The target was a putative oxidoreductase from Enterobacteriaceae, possibly a single domain of it: MPYVESLPALASTCDAIFVHSSTATHYEVVSELLNAGVHVCVDKPLAENLRDAERLVALAARKNLTLMVGFNRRFAPLYRDLKAQLGAGRFCPYG

The starting design was a 63-residue minibinder: PSPEEQLNFLNFLKAIIKIIKKHRLKISRGLFERIRRIVADAARINPDVARALREFEEVFRNQ

The site combined a helical face of the target, carrying the nonpolar F75, L78 and L82, with neighboring strands and loops that presented H39, T66, M68 and F91. Binder helix 1 ran across both regions, forming salt bridges from E4, E5 and K22 to target K44, R74 and D15, respectively. The following loop and helix 2 met the helical face. All structures and binding effects described here were predicted by computation, and none was measured experimentally.

## Mutant 1: I19->L

Computed binding went down with I19->L. In helix 1, I19 had rested against target D15, H39 and F91. The leucine variant could not be placed reliably, so its contacts were unknown. Since the two side chains are equal in size, the position of the branch may have mattered. The starting design was kept.

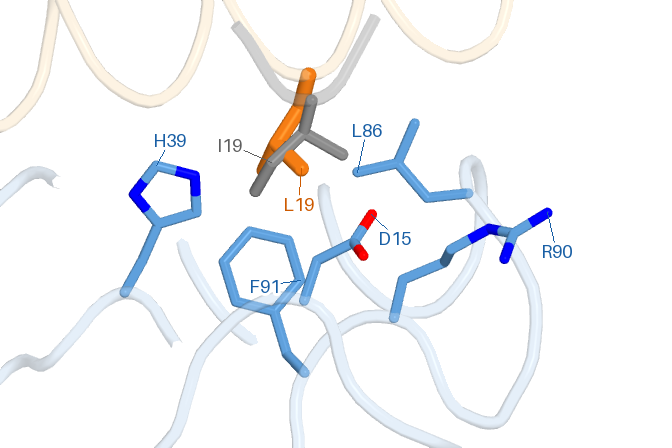
I19->L near target D15, H39 and F91, with the old side chain in gray, the new one in orange and target residues in blue. Only one of the repeated predictions is pictured each time, with dashes for its possible hydrogen bonds; a bond that most other predictions lack is treated as absent in the text.

## Mutant 2: A15->V

A15->V made the modelled interaction much stronger. From the middle of helix 1, alanine had reached only target T66, whereas valine also met H39 and M68 on the strands. Elsewhere, binder I19 traded target H39 for R90 and binder I27 gained target L86, while binder I16 lost target L82 and binder K18 lost a hydrogen bond to target N64. The added methyl groups probably filled space that alanine had left empty. This became the best design so far.

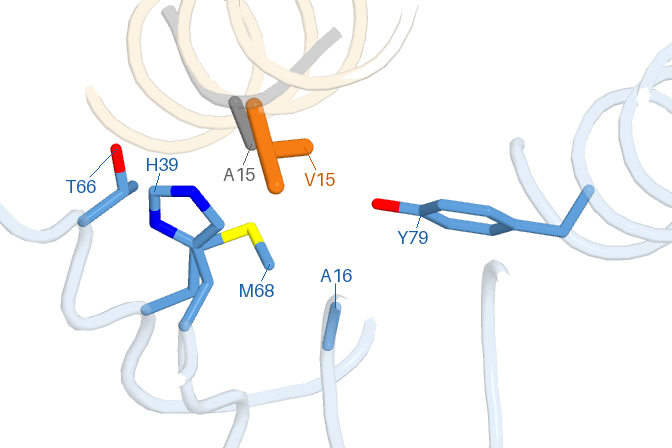
A15->V beside target H39, T66 and M68.

## Mutant 3: E4->Y

E4->Y left computed binding about the same. Near the start of helix 1, a salt bridge to target K44 gave way to a hydrogen bond with the backbone of target V69. One polar contact apparently made up for the other, and the binder kept E4.

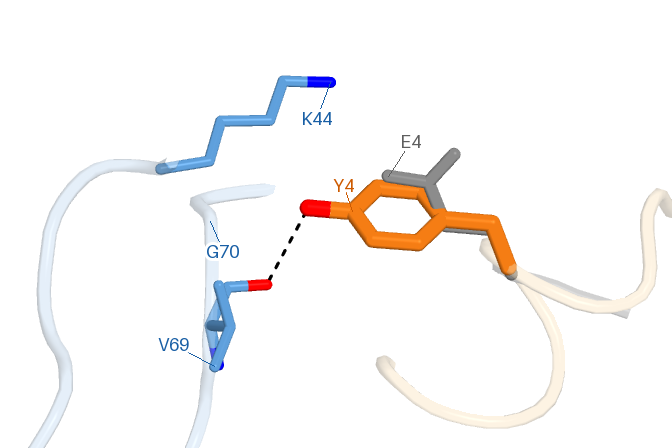
E4->Y with target K44, V69 and G70.

## Mutant 4: K18->Q

The modelled interaction hardly changed with K18->Q. The helix 1 lysine had lain against target H39 and hydrogen-bonded to the backbone of target N64, while glutamine hydrogen-bonded to H39 instead. This polar patch seemed to accept either arrangement, and the mutation was not carried forward.

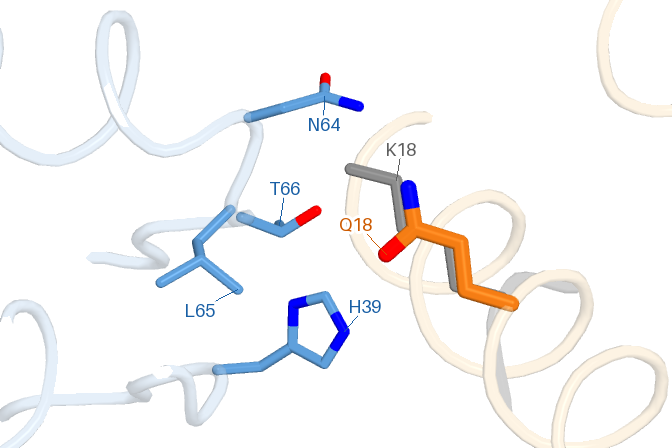
K18->Q near target H39, N64 and T66.

## Mutant 5: E5->H

E5->H was computed to be roughly neutral. Glutamate, early in helix 1, had formed a salt bridge with target R74, but histidine only grazed target N72 and R74. The bridge may have been worth little, as is common when water competes for the charges. The binder retained E5.

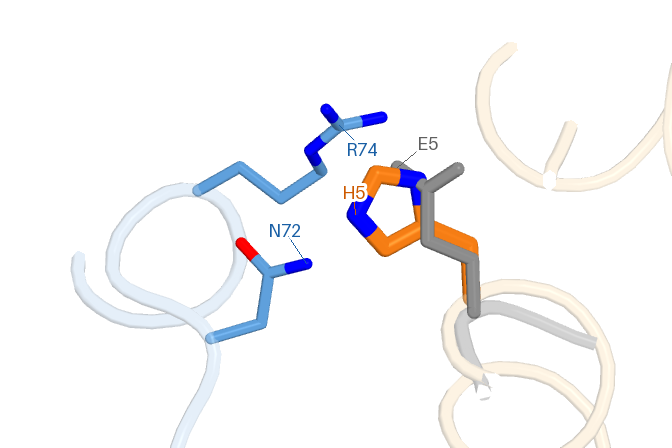
E5->H beside target N72 and R74.

## Mutant 6: K14->Q + V15->L

With K14->Q + V15->L, computed binding went up. Binder position 14 only brushed target T66, before and after. Next to it in helix 1, leucine kept valine's contacts with target H39 and T66 but exchanged M68 for A16 on the target's strands. The longer nonpolar side chain was the likelier cause, although neither mutation was tested alone. Both entered the best design so far.

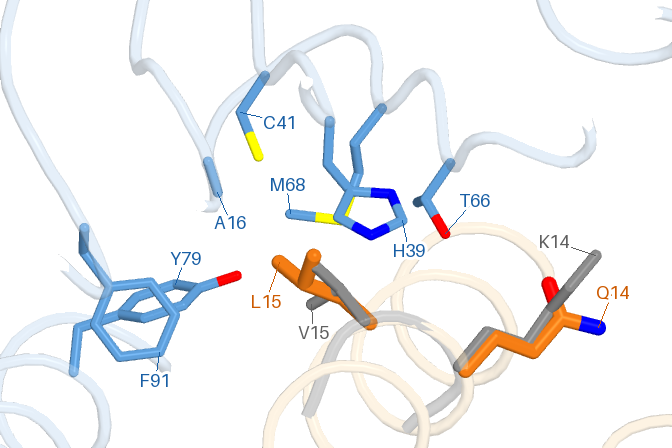
K14->Q + V15->L among target A16, H39, T66 and M68.

## Mutant 7: S28->T + R34->F

S28->T + R34->F was computed to be strongly unfavorable. In the binder loop, S28 had hydrogen-bonded to target Q85 through both backbone and side chain. In helix 2, R34 had lain along target L78 and formed a salt bridge with D81. Neither replacement held a lasting contact. Binder K18 also lost hydrogen bonds to target N64 and T66, and binder I27 lost target L86, though binder I16 regained target L82. The missing polar contacts plausibly explained the drop, but the two mutations' effects could not be separated. Both were discarded.

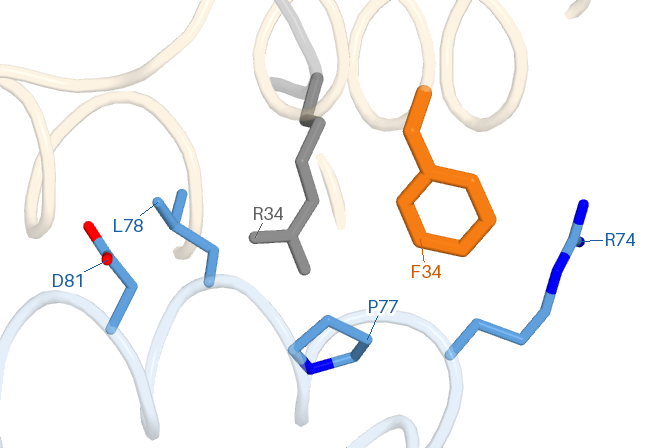
R34->F near target L78 and D81.

## Mutant 8: L15->N

Computed binding fell sharply with L15->N. Leucine had nestled against target A16, H39 and T66, and the asparagine variant gave no trustworthy model of the complex. Asparagine is similarly branched but polar, so a reasonable inference was that this spot disfavored burying an amide. L15 stayed in the binder.

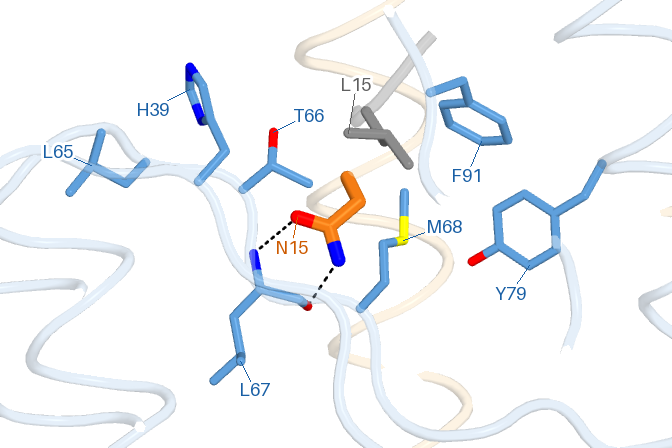
L15->N with target H39, T66 and M68.

## Mutant 9: I38->F

The modelled interaction got stronger with I38->F. From helix 2, isoleucine had touched only target L78, while phenylalanine extended to R74 and F75 as well. Binder I35 also gained target L82. The broad ring probably covered more of the helical face, where aromatic, aliphatic and arginine side chains all make suitable neighbors for it. This mutant became the best design so far.

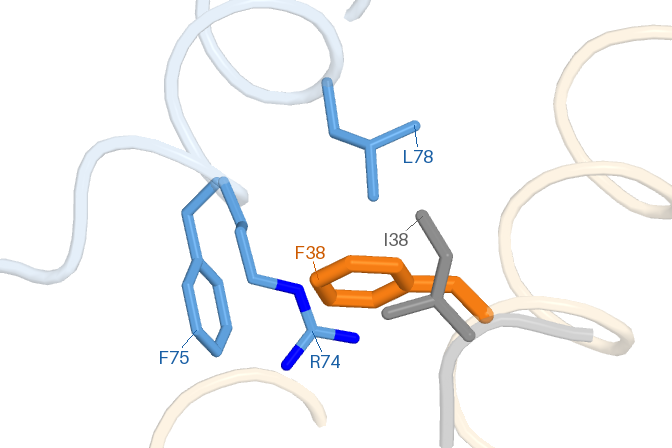
I38->F beside target R74, F75 and L78.

## Mutant 10: L31->T

L31->T lowered computed binding. Leucine, in helix 2, had fitted against target D81, L82 and Q85. Threonine still touched L82 and formed a hydrogen bond to Q85, but no longer reached D81. The new bond apparently did not repay the lost nonpolar surface, and the binder kept L31.

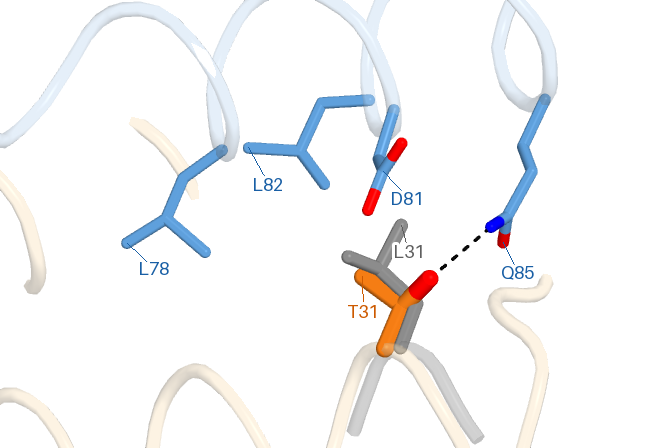
L31->T with target D81, L82 and Q85.

## Mutant 11: R34->K + F38->M

After R34->K + F38->M, the modelled interaction was much weaker. Lysine preserved arginine's contact with target L78 and its salt bridge to D81. Methionine retained target F75 and L78 but lost R74, and binder I35 parted from target L82. These changes pointed toward the missing ring, though lysine might also have been a poorer partner than arginine despite similar contacts. Neither mutation was kept.

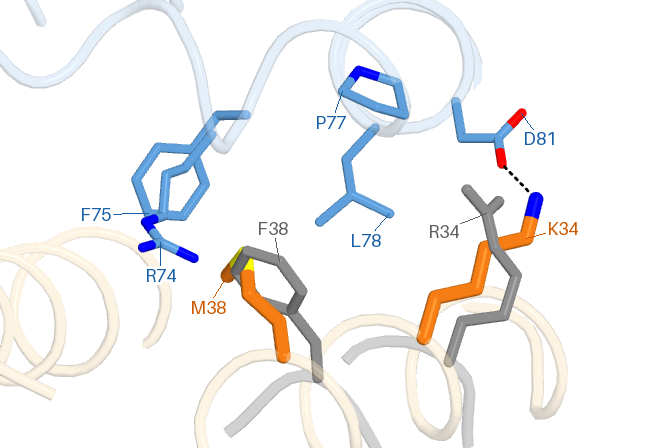
R34->K + F38->M near target R74, F75, L78 and D81.

## Mutant 12: N11->L + L25->A

Computed binding held roughly steady with N11->L + L25->A. In helix 1, asparagine had contacted target M68, and leucine added T66. In the binder loop, shortening L25 left only a glancing contact with target L86, while binder I16 picked up target L82. A gain and a loss may have cancelled, or both mutations may have mattered little. The pair was set aside.

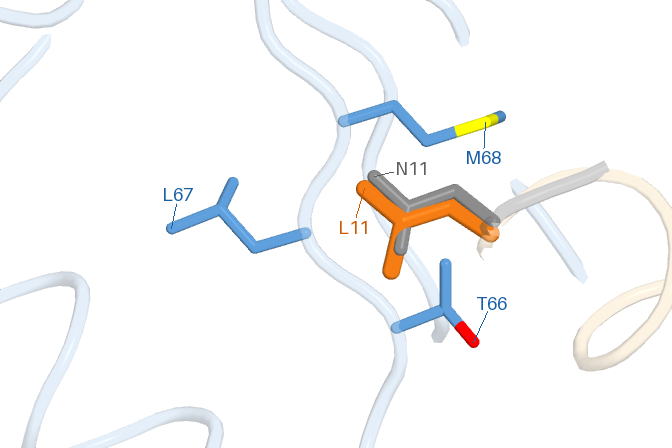
N11->L beside target T66, L67 and M68.

## Mutant 13: K26->R

K26->R made no appreciable difference to the modelled interaction. Both side chains merely skimmed target Q85 and L86 from the binder loop. Exchanging one positive residue for another at the rim presumably changed little, and K26 remained.

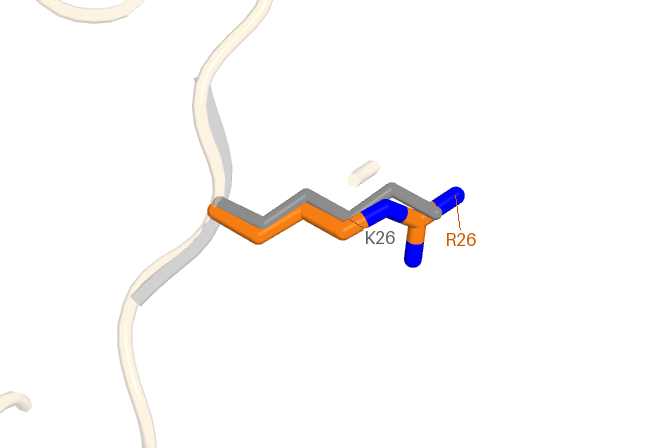
K26->R in the binder, with no target residue close enough to be drawn.

## Mutant 14: Q14->F + L31->F

Q14->F + L31->F sent computed binding down steeply. Binder position 14 still scarcely met target T66, and F31 had the same target neighbors as leucine: D81, L82 and Q85. The changes lay elsewhere. Binder F12, L15 and I27 lost target Y79, A16 and L86, respectively, while binder I16 gained target L82, and binder H23 and L25 engaged target R90. A bulky ring at position 31 may have shifted the binder's seating, but a role for F14 could not be excluded. Both mutations were dropped.

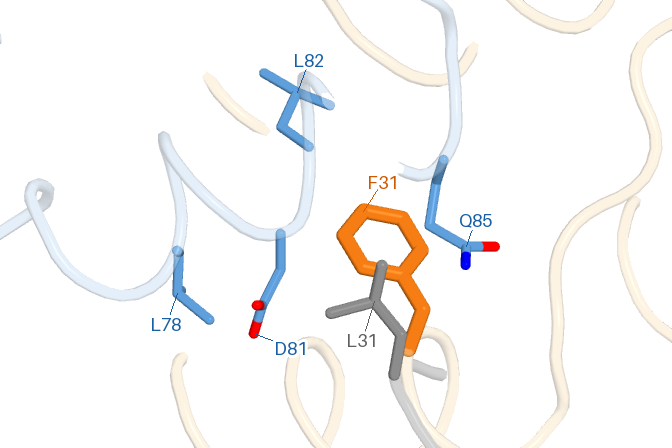
L31->F among target L78, D81, L82 and Q85.

## Mutant 15: N11->L + A42->L

N11->L + A42->L was computed to be unfavorable. Binder L11 again added target T66 to the M68 contact, and position 42 in helix 2 had no persistent target partner in either form. Binder E5 and N8 gained hydrogen bonds to target N72 and the V69 backbone, respectively. Binder F12 gained target M68, and binder I27 lost target L86. These contacts did not explain the decline. Since N11->L had also appeared in a neutral pair, L42 might have disturbed the binder's own fold, but this remained untested. Neither mutation was adopted.

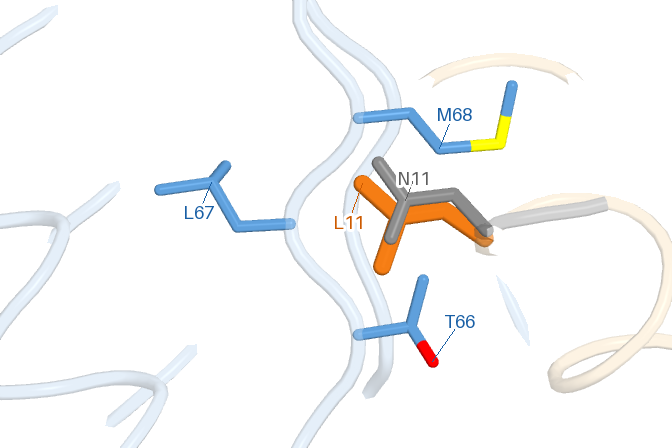
N11->L with target T66, L67 and M68.

## Mutant 16: L15->E + L31->W

The modelled interaction became far weaker with L15->E + L31->W. Binder L15 had contacted target A16, H39 and T66, and binder L31 had contacted target D81, L82 and Q85. The mutant's placement was too uncertain to assign new contacts. A buried charge at 15 and crowding at 31 were both plausible causes, consistent with the earlier variants, and neither mutation was retained.

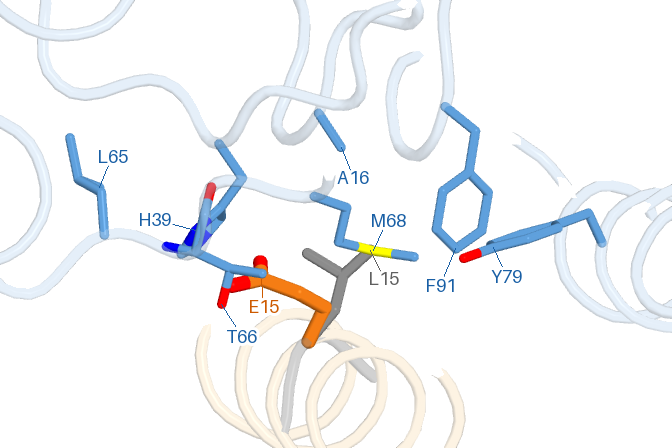
L15->E laid onto the earlier design's pose, near target A16, H39 and T66.

## The final design and what the predictions favored

The best design overall was mutant 9, which differed from the start by K14->Q + A15->L + I38->F: PSPEEQLNFLNFLQLIIKIIKKHRLKISRGLFERIRRFVADAARINPDVARALREFEEVFRNQ

Its computed binding was far stronger than that of the starting design, and its interface was predicted with confidence.

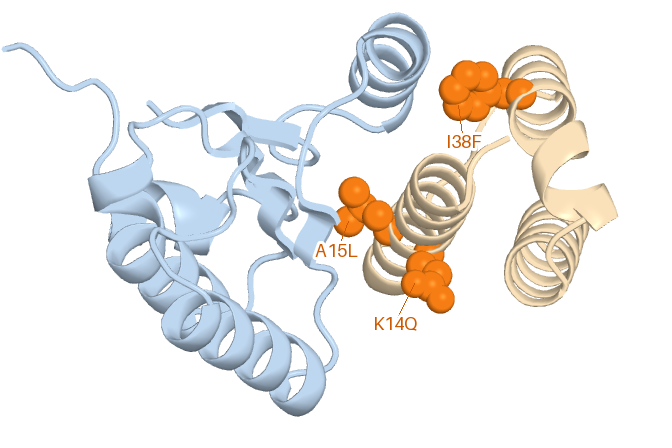
The whole final complex, with the target in pale blue, the binder in pale orange and the side chains that differ from the start as orange spheres.

The predictions favored well-fitted nonpolar side chains on both parts of the site. Binder position 15, facing target A16, H39 and T66, preferred an aliphatic residue larger than alanine, with leucine in the best design. Position 38 preferred phenylalanine against target R74, F75 and L78, and position 31 did best as leucine beside target L82. Binder I19 was favored over leucine near target F91. Binder F9, F12 and I35 also covered the helical face, although they were never varied.

Around this core, the predictions supported keeping binder S28 and R34 as polar partners for target Q85 and D81, on evidence from paired mutations only. Binder positions 4, 5, 18 and 26 tolerated the replacements tried, without computed benefit. The changes to avoid were a polar residue at binder position 15 and a small polar one at 31. Less certainly, because each came with another mutation, the predictions also disfavored a negative charge at 15, a large aromatic at 31 and loss of the ring at 38.